# Substitutions in a nanobody against an HTH arsR-type protein

The target is an HTH arsR-type domain-containing protein from Micrococcaceae.

Target sequence: MAIGLMGNRARVDILRRLSMLGPSTIGRLQAAVDISRPSLNRHLDFLAEAGLVQTDPPAGMRHGKDVVYMVQSSRVRELTQEYISYVEGL

Starting nanobody, numbered sequentially along the chain: EVQLVESGGGLVQPGGSLRLSCTASGMTSSNNYLGWYRQAPGNQRELAATINNDGTAYYADSVKGRFTISRDKNTVYLQMNSLKPEDTAVYYCHLFEVFSGSSGADYWGQGTQVTVSS

A model of the two together, with the target as the first chain:
Amino acid sequence: MAIGLMGNRARVDILRRLSMLGPSTIGRLQAAVDISRPSLNRHLDFLAEAGLVQTDPPAGMRHGKDVVYMVQSSRVRELTQEYISYVEGL
Amino acid sequence: EVQLVESGGGLVQPGGSLRLSCTASGMTSSNNYLGWYRQAPGNQRELAATINNDGTAYYADSVKGRFTISRDKNTVYLQMNSLKPEDTAVYYCHLFEVFSGSSGADYWGQGTQVTVSS
């Protein structure tokens, strides 16, 4: 997971921008990143499934509502540390 | 004009408790989130807890079971129990208003210092 995240520039950029913005809808986030809406949706789905991003409403309860995305910073830090350990042969 | 007024920070020993409060005024959206982000020195600002105006609460994993967020109209409270030195940070009240078309606006308070130290 950490290698797949760190090797994907778009996903890292999304996490960076969302961390800077705070809770955001996809429209607000798209204004801050240079990524097509379909690609952004796909990346956000990945990040949410990986537990790096929380959503409101939660997955499966959305019912056509505007979804708000929030970064789980503690999980991001854990995966970053896992990546560093891998690179260092640990 | 949206305004956020925070209070309740301070110095407390490990294992202690604090209660933060924040009152928001000037909101225009009925779909909004009031809550708390925190920032320790040298770190990025991170979610601690937030609550929708319908009462649904969301917590960072690092505070689950220790922090409780609650909301009465435009005032949000964060009850922080079993405090640890790692909870030391500036806590910022945060409002996010959701607008149609998947848009929104966010507002930040000035922050209140919480220090957990023996």

All structures and outcomes here are computed predictions, not measurements.

## S102V+S103A

In the binder's CDR3, S102 hydrogen-bonds to target T25 and D66, while S103 only grazes T25. As a result of S102V+S103A, predicted affinity decreases. The model cannot place this variant reliably. Valine lacks the hydroxyl that bonded to D66, a plausible cost, though either substitution could be responsible.

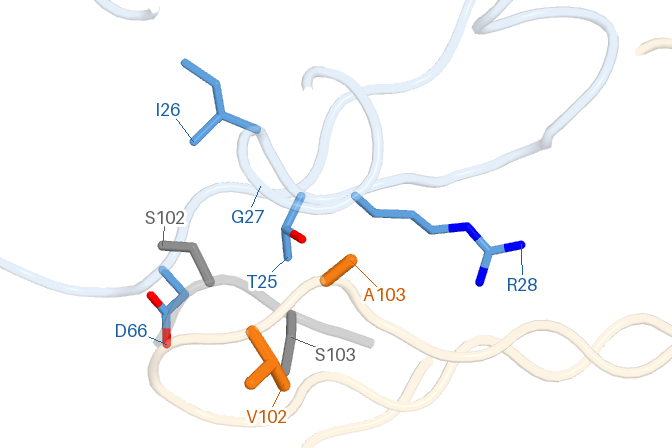
S102V+S103A overlaid on the earlier pose near target T25 and D66, with old side chains gray, new ones orange and target residues blue. In every panel, a dashed line is a polar contact in that particular model; a bond that most other predictions lack is treated as absent in the text.

## N52R

Binder N52, in CDR2, hydrogen-bonds to target D56. Swapped into the starting design, N52R impairs predicted binding. No dependable pose emerges. Arginine could in principle pair with aspartate, but it may be too long for a spot that asparagine already reaches.

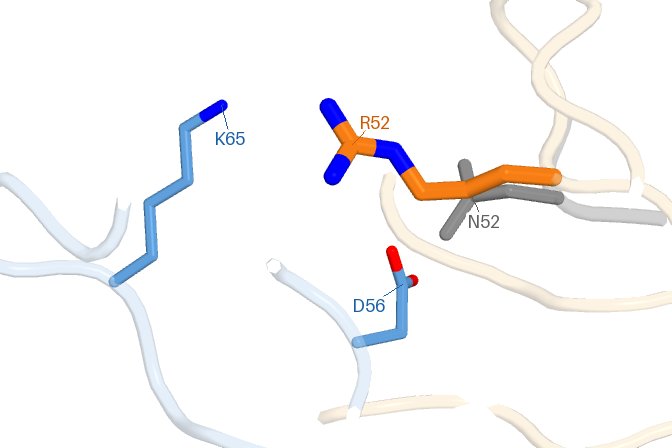
N52R with target D56 and K65.

## H94L+G101D

In CDR3, binder H94 packs against target P23, and G101 brushes target D66. If we introduce H94L+G101D, the prediction is tighter binding, and this variant becomes the current lead.

L94 still rests on P23, while D101 makes no lasting contact. Binder Y58, D61 and V98 gain packing on target Q54, Q72 and T25, respectively. Leucine's nonpolar side chain may suit the proline ring better than histidine does, but neither substitution is tested alone.

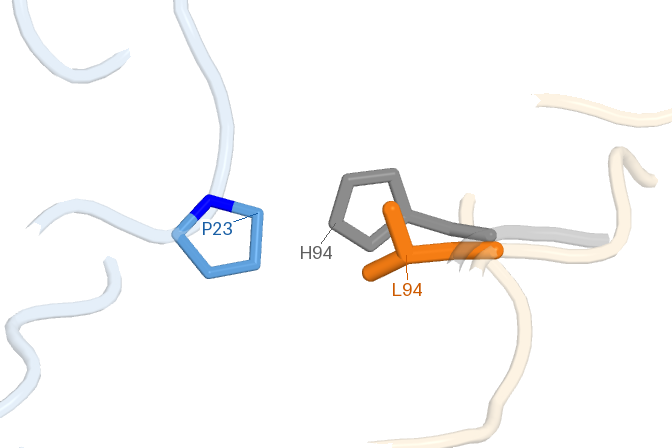
H94L with target P23.

## F96L+A105P

Binder F96 spreads across target P23, S24, T25, R28 and V68, while A105, further along CDR3, skims R28. From what the model says, F96L+A105P likely diminishes binding sharply. The pose becomes uncertain. Leucine may cover too little of this broad patch, proline may distort the loop, or both.

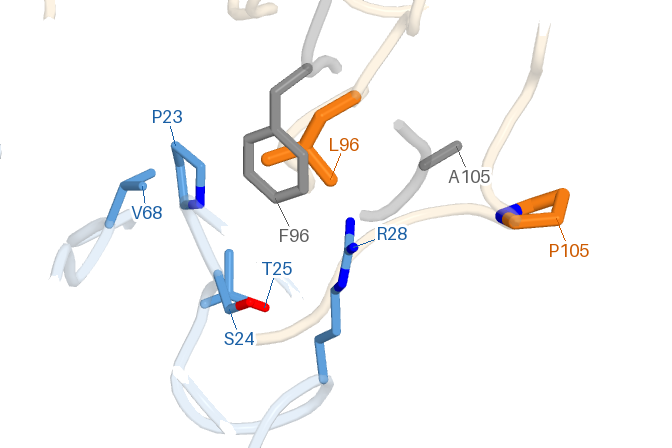
F96L+A105P with target P23, S24, T25, R28 and V68.

## G104S

Binder G104, in CDR3, lightly touches target T25 and R28. As a result of G104S, computed affinity falls. Serine makes the same faint contacts, but the pose shifts: binder Y37 leaves target G22 and P23 for L21, and binder Y33 moves its packing from target D56 to P23. The loop may depend on glycine's backbone freedom.

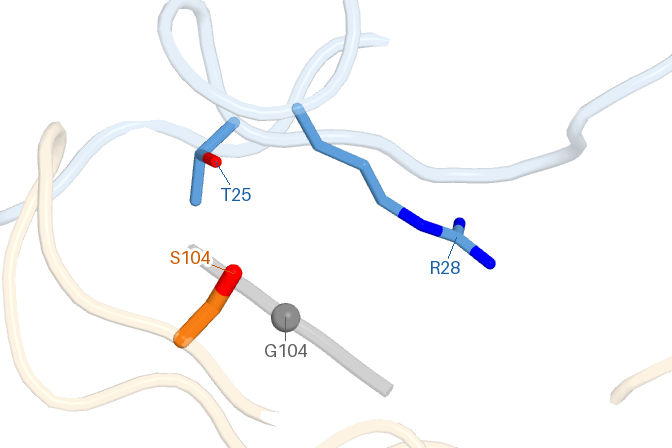
G104S with target T25 and R28.

## V98R

Binder V98, also in CDR3, lies against target T25 and D66. Swapped into the current lead, V98R severely impairs predicted binding. The model finds no convincing arrangement. Although D66 offers an opposite charge, a long, charged side chain probably fits poorly where compact valine sat.

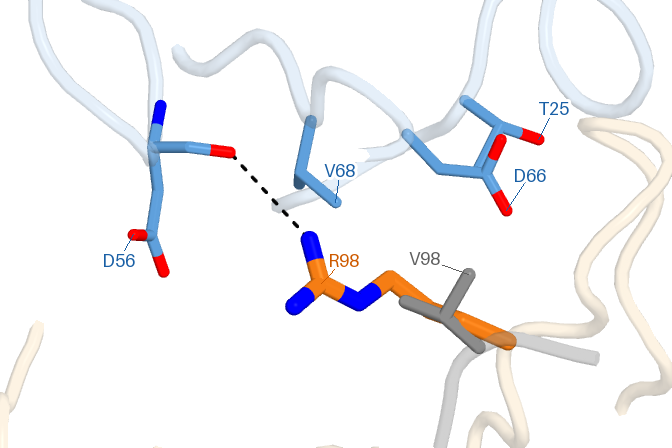
V98R with target T25, D56, D66 and V68.

## Y33E

In CDR1, binder Y33 hydrogen-bonds to target D56 and packs on D56 and V68. If we introduce Y33E, we can expect much looser binding. No reliable pose remains. Glutamate removes the aromatic ring and would put negative charge beside an aspartate, so lost packing and repulsion may both contribute.

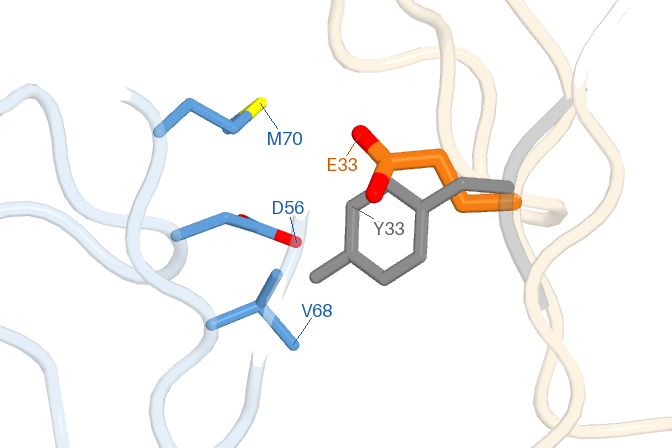
Y33E overlaid on the earlier pose, with target D56, V68 and M70.

## V98L

This variant returns to binder V98 and its packing on target T25 and D66. From what the model says, V98L likely has little effect on binding, and valine stays. Leucine keeps only the D66 contact, and binder F96 loses its packing on target S24 and T25. The position seems to tolerate a slightly larger nonpolar residue without benefiting from it.

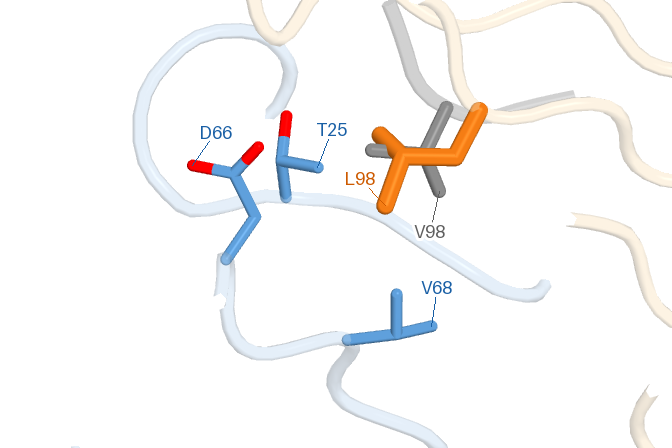
V98L with target T25, D66 and V68.

## A105K

Binder A105 makes only glancing contact with target R28. As a result of A105K, predicted affinity drops. Lysine finds no steady partner, and binder E46, Y58 and D61 lose packing on target S73, Q54 and Q72, respectively. Positive charge near R28 may be unfavorable, though that does not directly explain these distant losses.

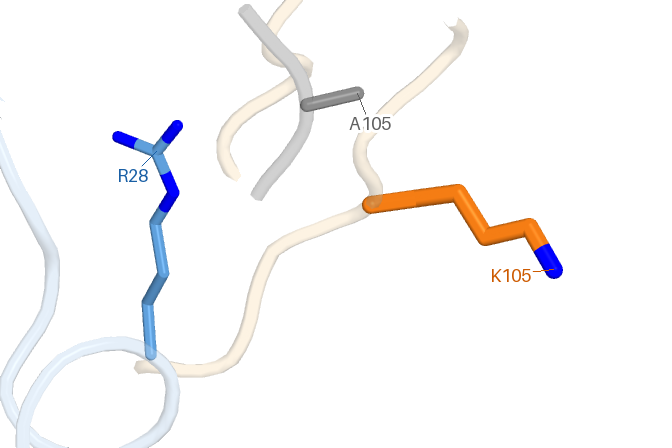
A105K with target R28.

## F96M+S102M

Binder F96 covers the patch around target P23 and V68, and binder S102 hydrogen-bonds to target T25 and D66. Swapped into the current lead, F96M+S102M greatly weakens modelled binding. The binder has no well-defined placement. Flexible methionine supplies neither a flat ring nor a hydroxyl, and the two losses cannot be separated here.

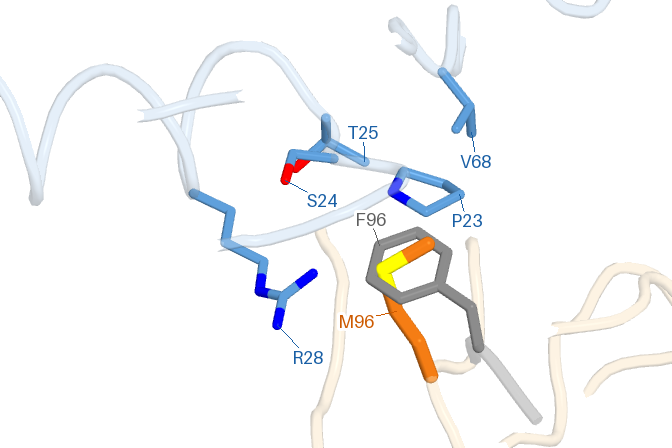
F96M with target P23, S24, T25, R28 and V68.

## F96W

Here binder F96, which touches target P23, S24, T25, R28 and V68, is replaced on its own. If we introduce F96W, the prediction is roughly steady binding, so phenylalanine stays.

Tryptophan covers the same residues, although the pose shifts and binder Y37 trades packing on target G22 and P23 for a hydrogen bond to the L21 backbone. Together with the leucine and methionine variants, this suggests a preference for an aromatic ring, with the caution that both of those carry a second substitution.

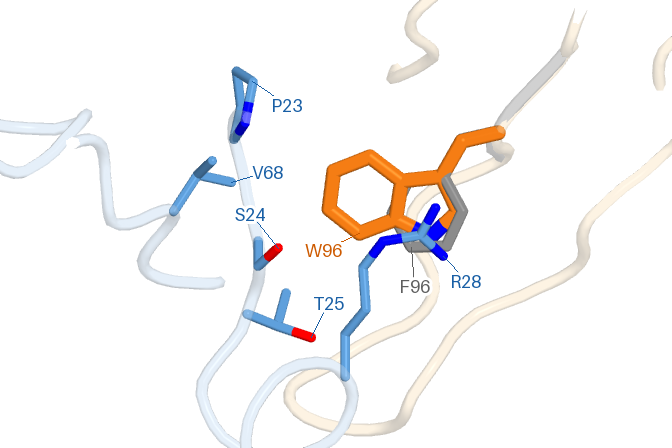
F96W with target P23, S24, T25, R28 and V68, the old binder overlaid on the new pose.

## L94I+S102I

Binder L94 rests on target P23, while binder S102 bonds to target T25 and D66. From what the model says, L94I+S102I likely diminishes binding.

I94 loses steady contact, and I102 packs on target G27 in place of serine's hydrogen bonds. New backbone hydrogen bonds, from binder D101 to target T25 and G27 and from binder G104 to target R28, apparently do not compensate. Isoleucine's different branching at 94 or the missing hydroxyl at 102 could each be the cause.

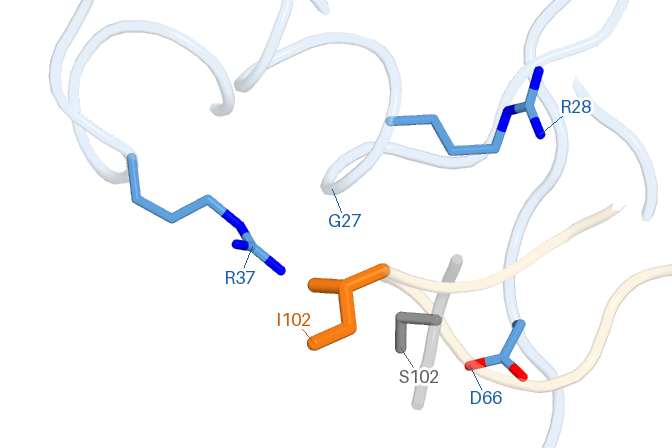
S102I with target G27, R28, R37 and D66.

## L94E

This time binder L94, which packs on target P23, changes alone. As a result of L94E, affinity is predicted to decrease. Glutamate forms a salt bridge with target R28, but the pose shifts, and binder Y37 again leaves target G22 and P23 for L21. Nonpolar contact with the proline seems worth more here than a new charge pair.

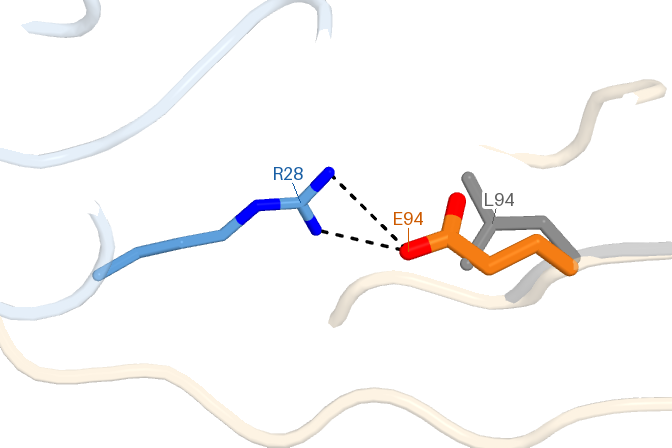
L94E with target R28, the old binder overlaid on the new pose.

## Y58F

In CDR2, binder Y58 packs on target Q54, T55, D56 and M70 and hydrogen-bonds to D56. Swapped into the current lead, Y58F boosts predicted binding and is carried forward.

F58 keeps the packing on D56 and M70, and binder G104 gains a backbone hydrogen bond to target R28. The ring seems to be the useful part. With binder Y33 and N52 also bonding to D56, the hydroxyl may not have repaid the cost of shedding its water.

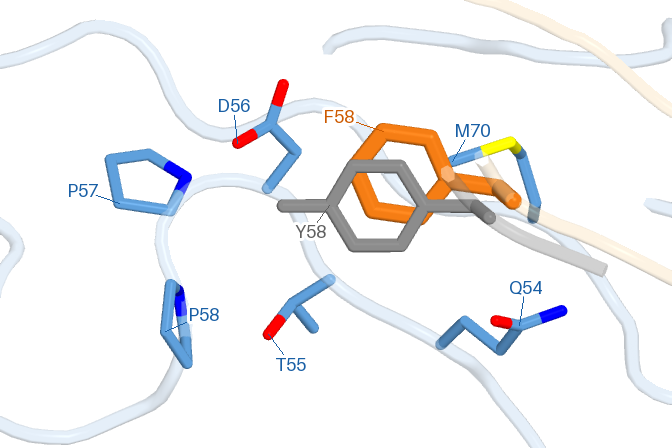
Y58F with target Q54, T55, D56 and M70.

## D106L

Binder D106, late in CDR3, packs against target R28 and forms a salt bridge with it. If we introduce D106L, we can expect tighter binding, and the variant becomes the current lead.

L106 packs on target P23, joining binder Y37, L94 and F96. Binder T50 gains contact with target M70, while binder G104 loses its bond to R28. Salt bridges on a protein surface often add little because water competes for both charges, so covering the proline is plausibly the better use of this position.

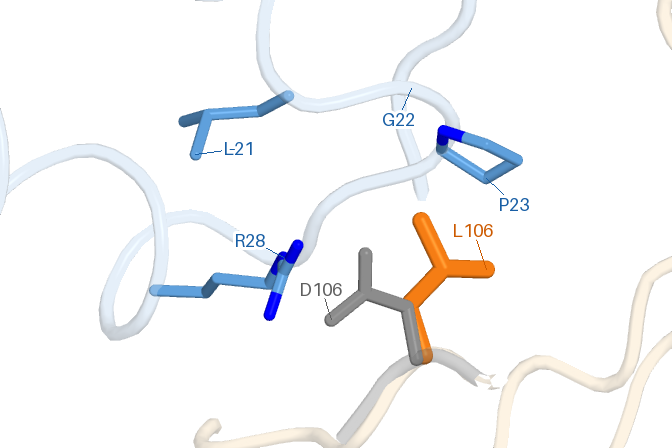
D106L with target L21, G22, P23 and R28.

## L106F

Binder L106 now sits against target P23. From what the model says, L106F likely weakens binding a great deal. Phenylalanine only brushes target L21, P23 and R28. Binder Y37, R45 and L47 make new contacts, but L94 loses target P23, F58 loses target D56, and Y59 loses its bond to target Q54. The rigid ring is probably too bulky to join the cluster around the proline.

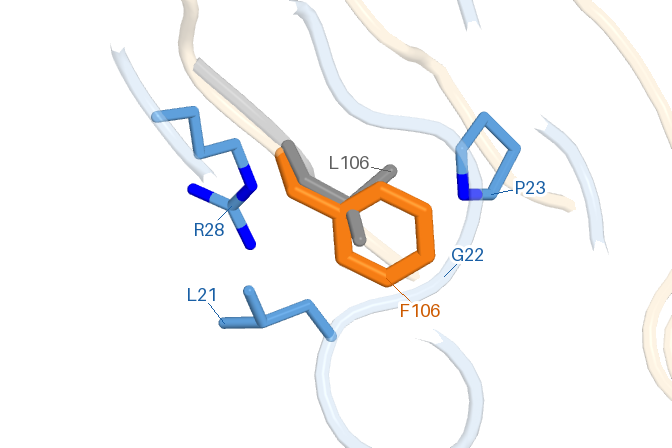
L106F with target L21, G22, P23 and R28.

## Y59F

Binder Y59, in CDR2, hydrogen-bonds to target Q54 and Q72 through its backbone. As a result of Y59F, predicted affinity roughly holds, and tyrosine is retained. These bonds persist, as expected when they do not involve the hydroxyl. Binder L94 loses its packing on target P23, with no obvious link to the substitution.

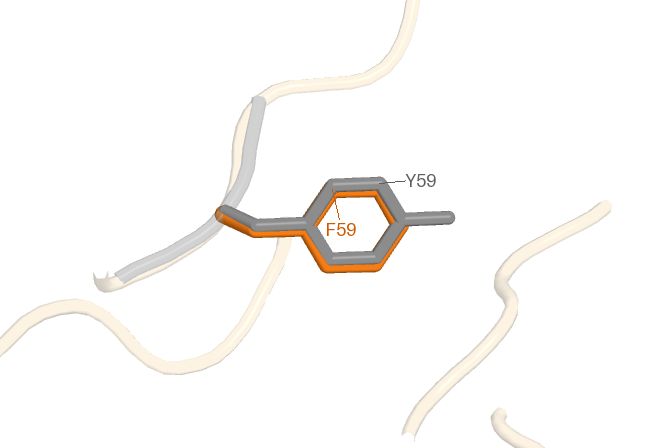
Y59F, with no target residue close enough to be drawn.

## The final design

The best design overall carries Y58F+H94L+G101D+D106L. It is predicted to bind far better than the starting nanobody, with a confidently modelled interface.

Final sequence: EVQLVESGGGLVQPGGSLRLSCTASGMTSSNNYLGWYRQAPGNQRELAATINNDGTAFYADSVKGRFTISRDKNTVYLQMNSLKPEDTAVYYCLLFEVFSDSSGALYWGQGTQVTVSS

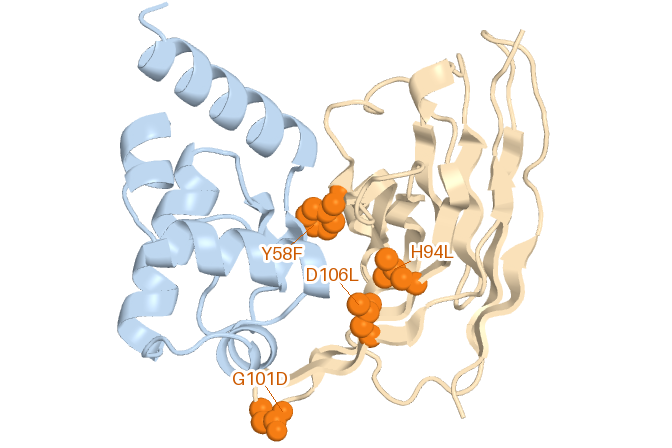
The final complex, with the target pale blue, the binder pale orange and the side chains that differ from the start as orange spheres.

## What this target wants from a binder

The predictions favor nonpolar side chains of the right size around target P23: leucine at binder 94 and 106, alongside Y37 and an aromatic ring at 96. Both leucine positions fare worse with an acidic residue paired to target R28, and phenylalanine at 106 fares far worse.

Around target D56, V68 and M70, they favor tyrosine at binder 33, asparagine at 52 and phenylalanine at 58. Near target T25 and D66, they favor a modest nonpolar residue at binder 98, glycine at 104 and probably serine at 102, which is only ever changed together with another residue. Binder Y59 and D61 anchor target Q54 and Q72 largely through backbone bonds, and binder E46 pairs with target R77, though neither E46 nor D61 is varied.

The predictions disfavor long, positively charged side chains at binder 52, 98 and 105, and glutamate at 33. Across these variants, close-fitting packing serves a binder better than adding a charge for a possible salt bridge.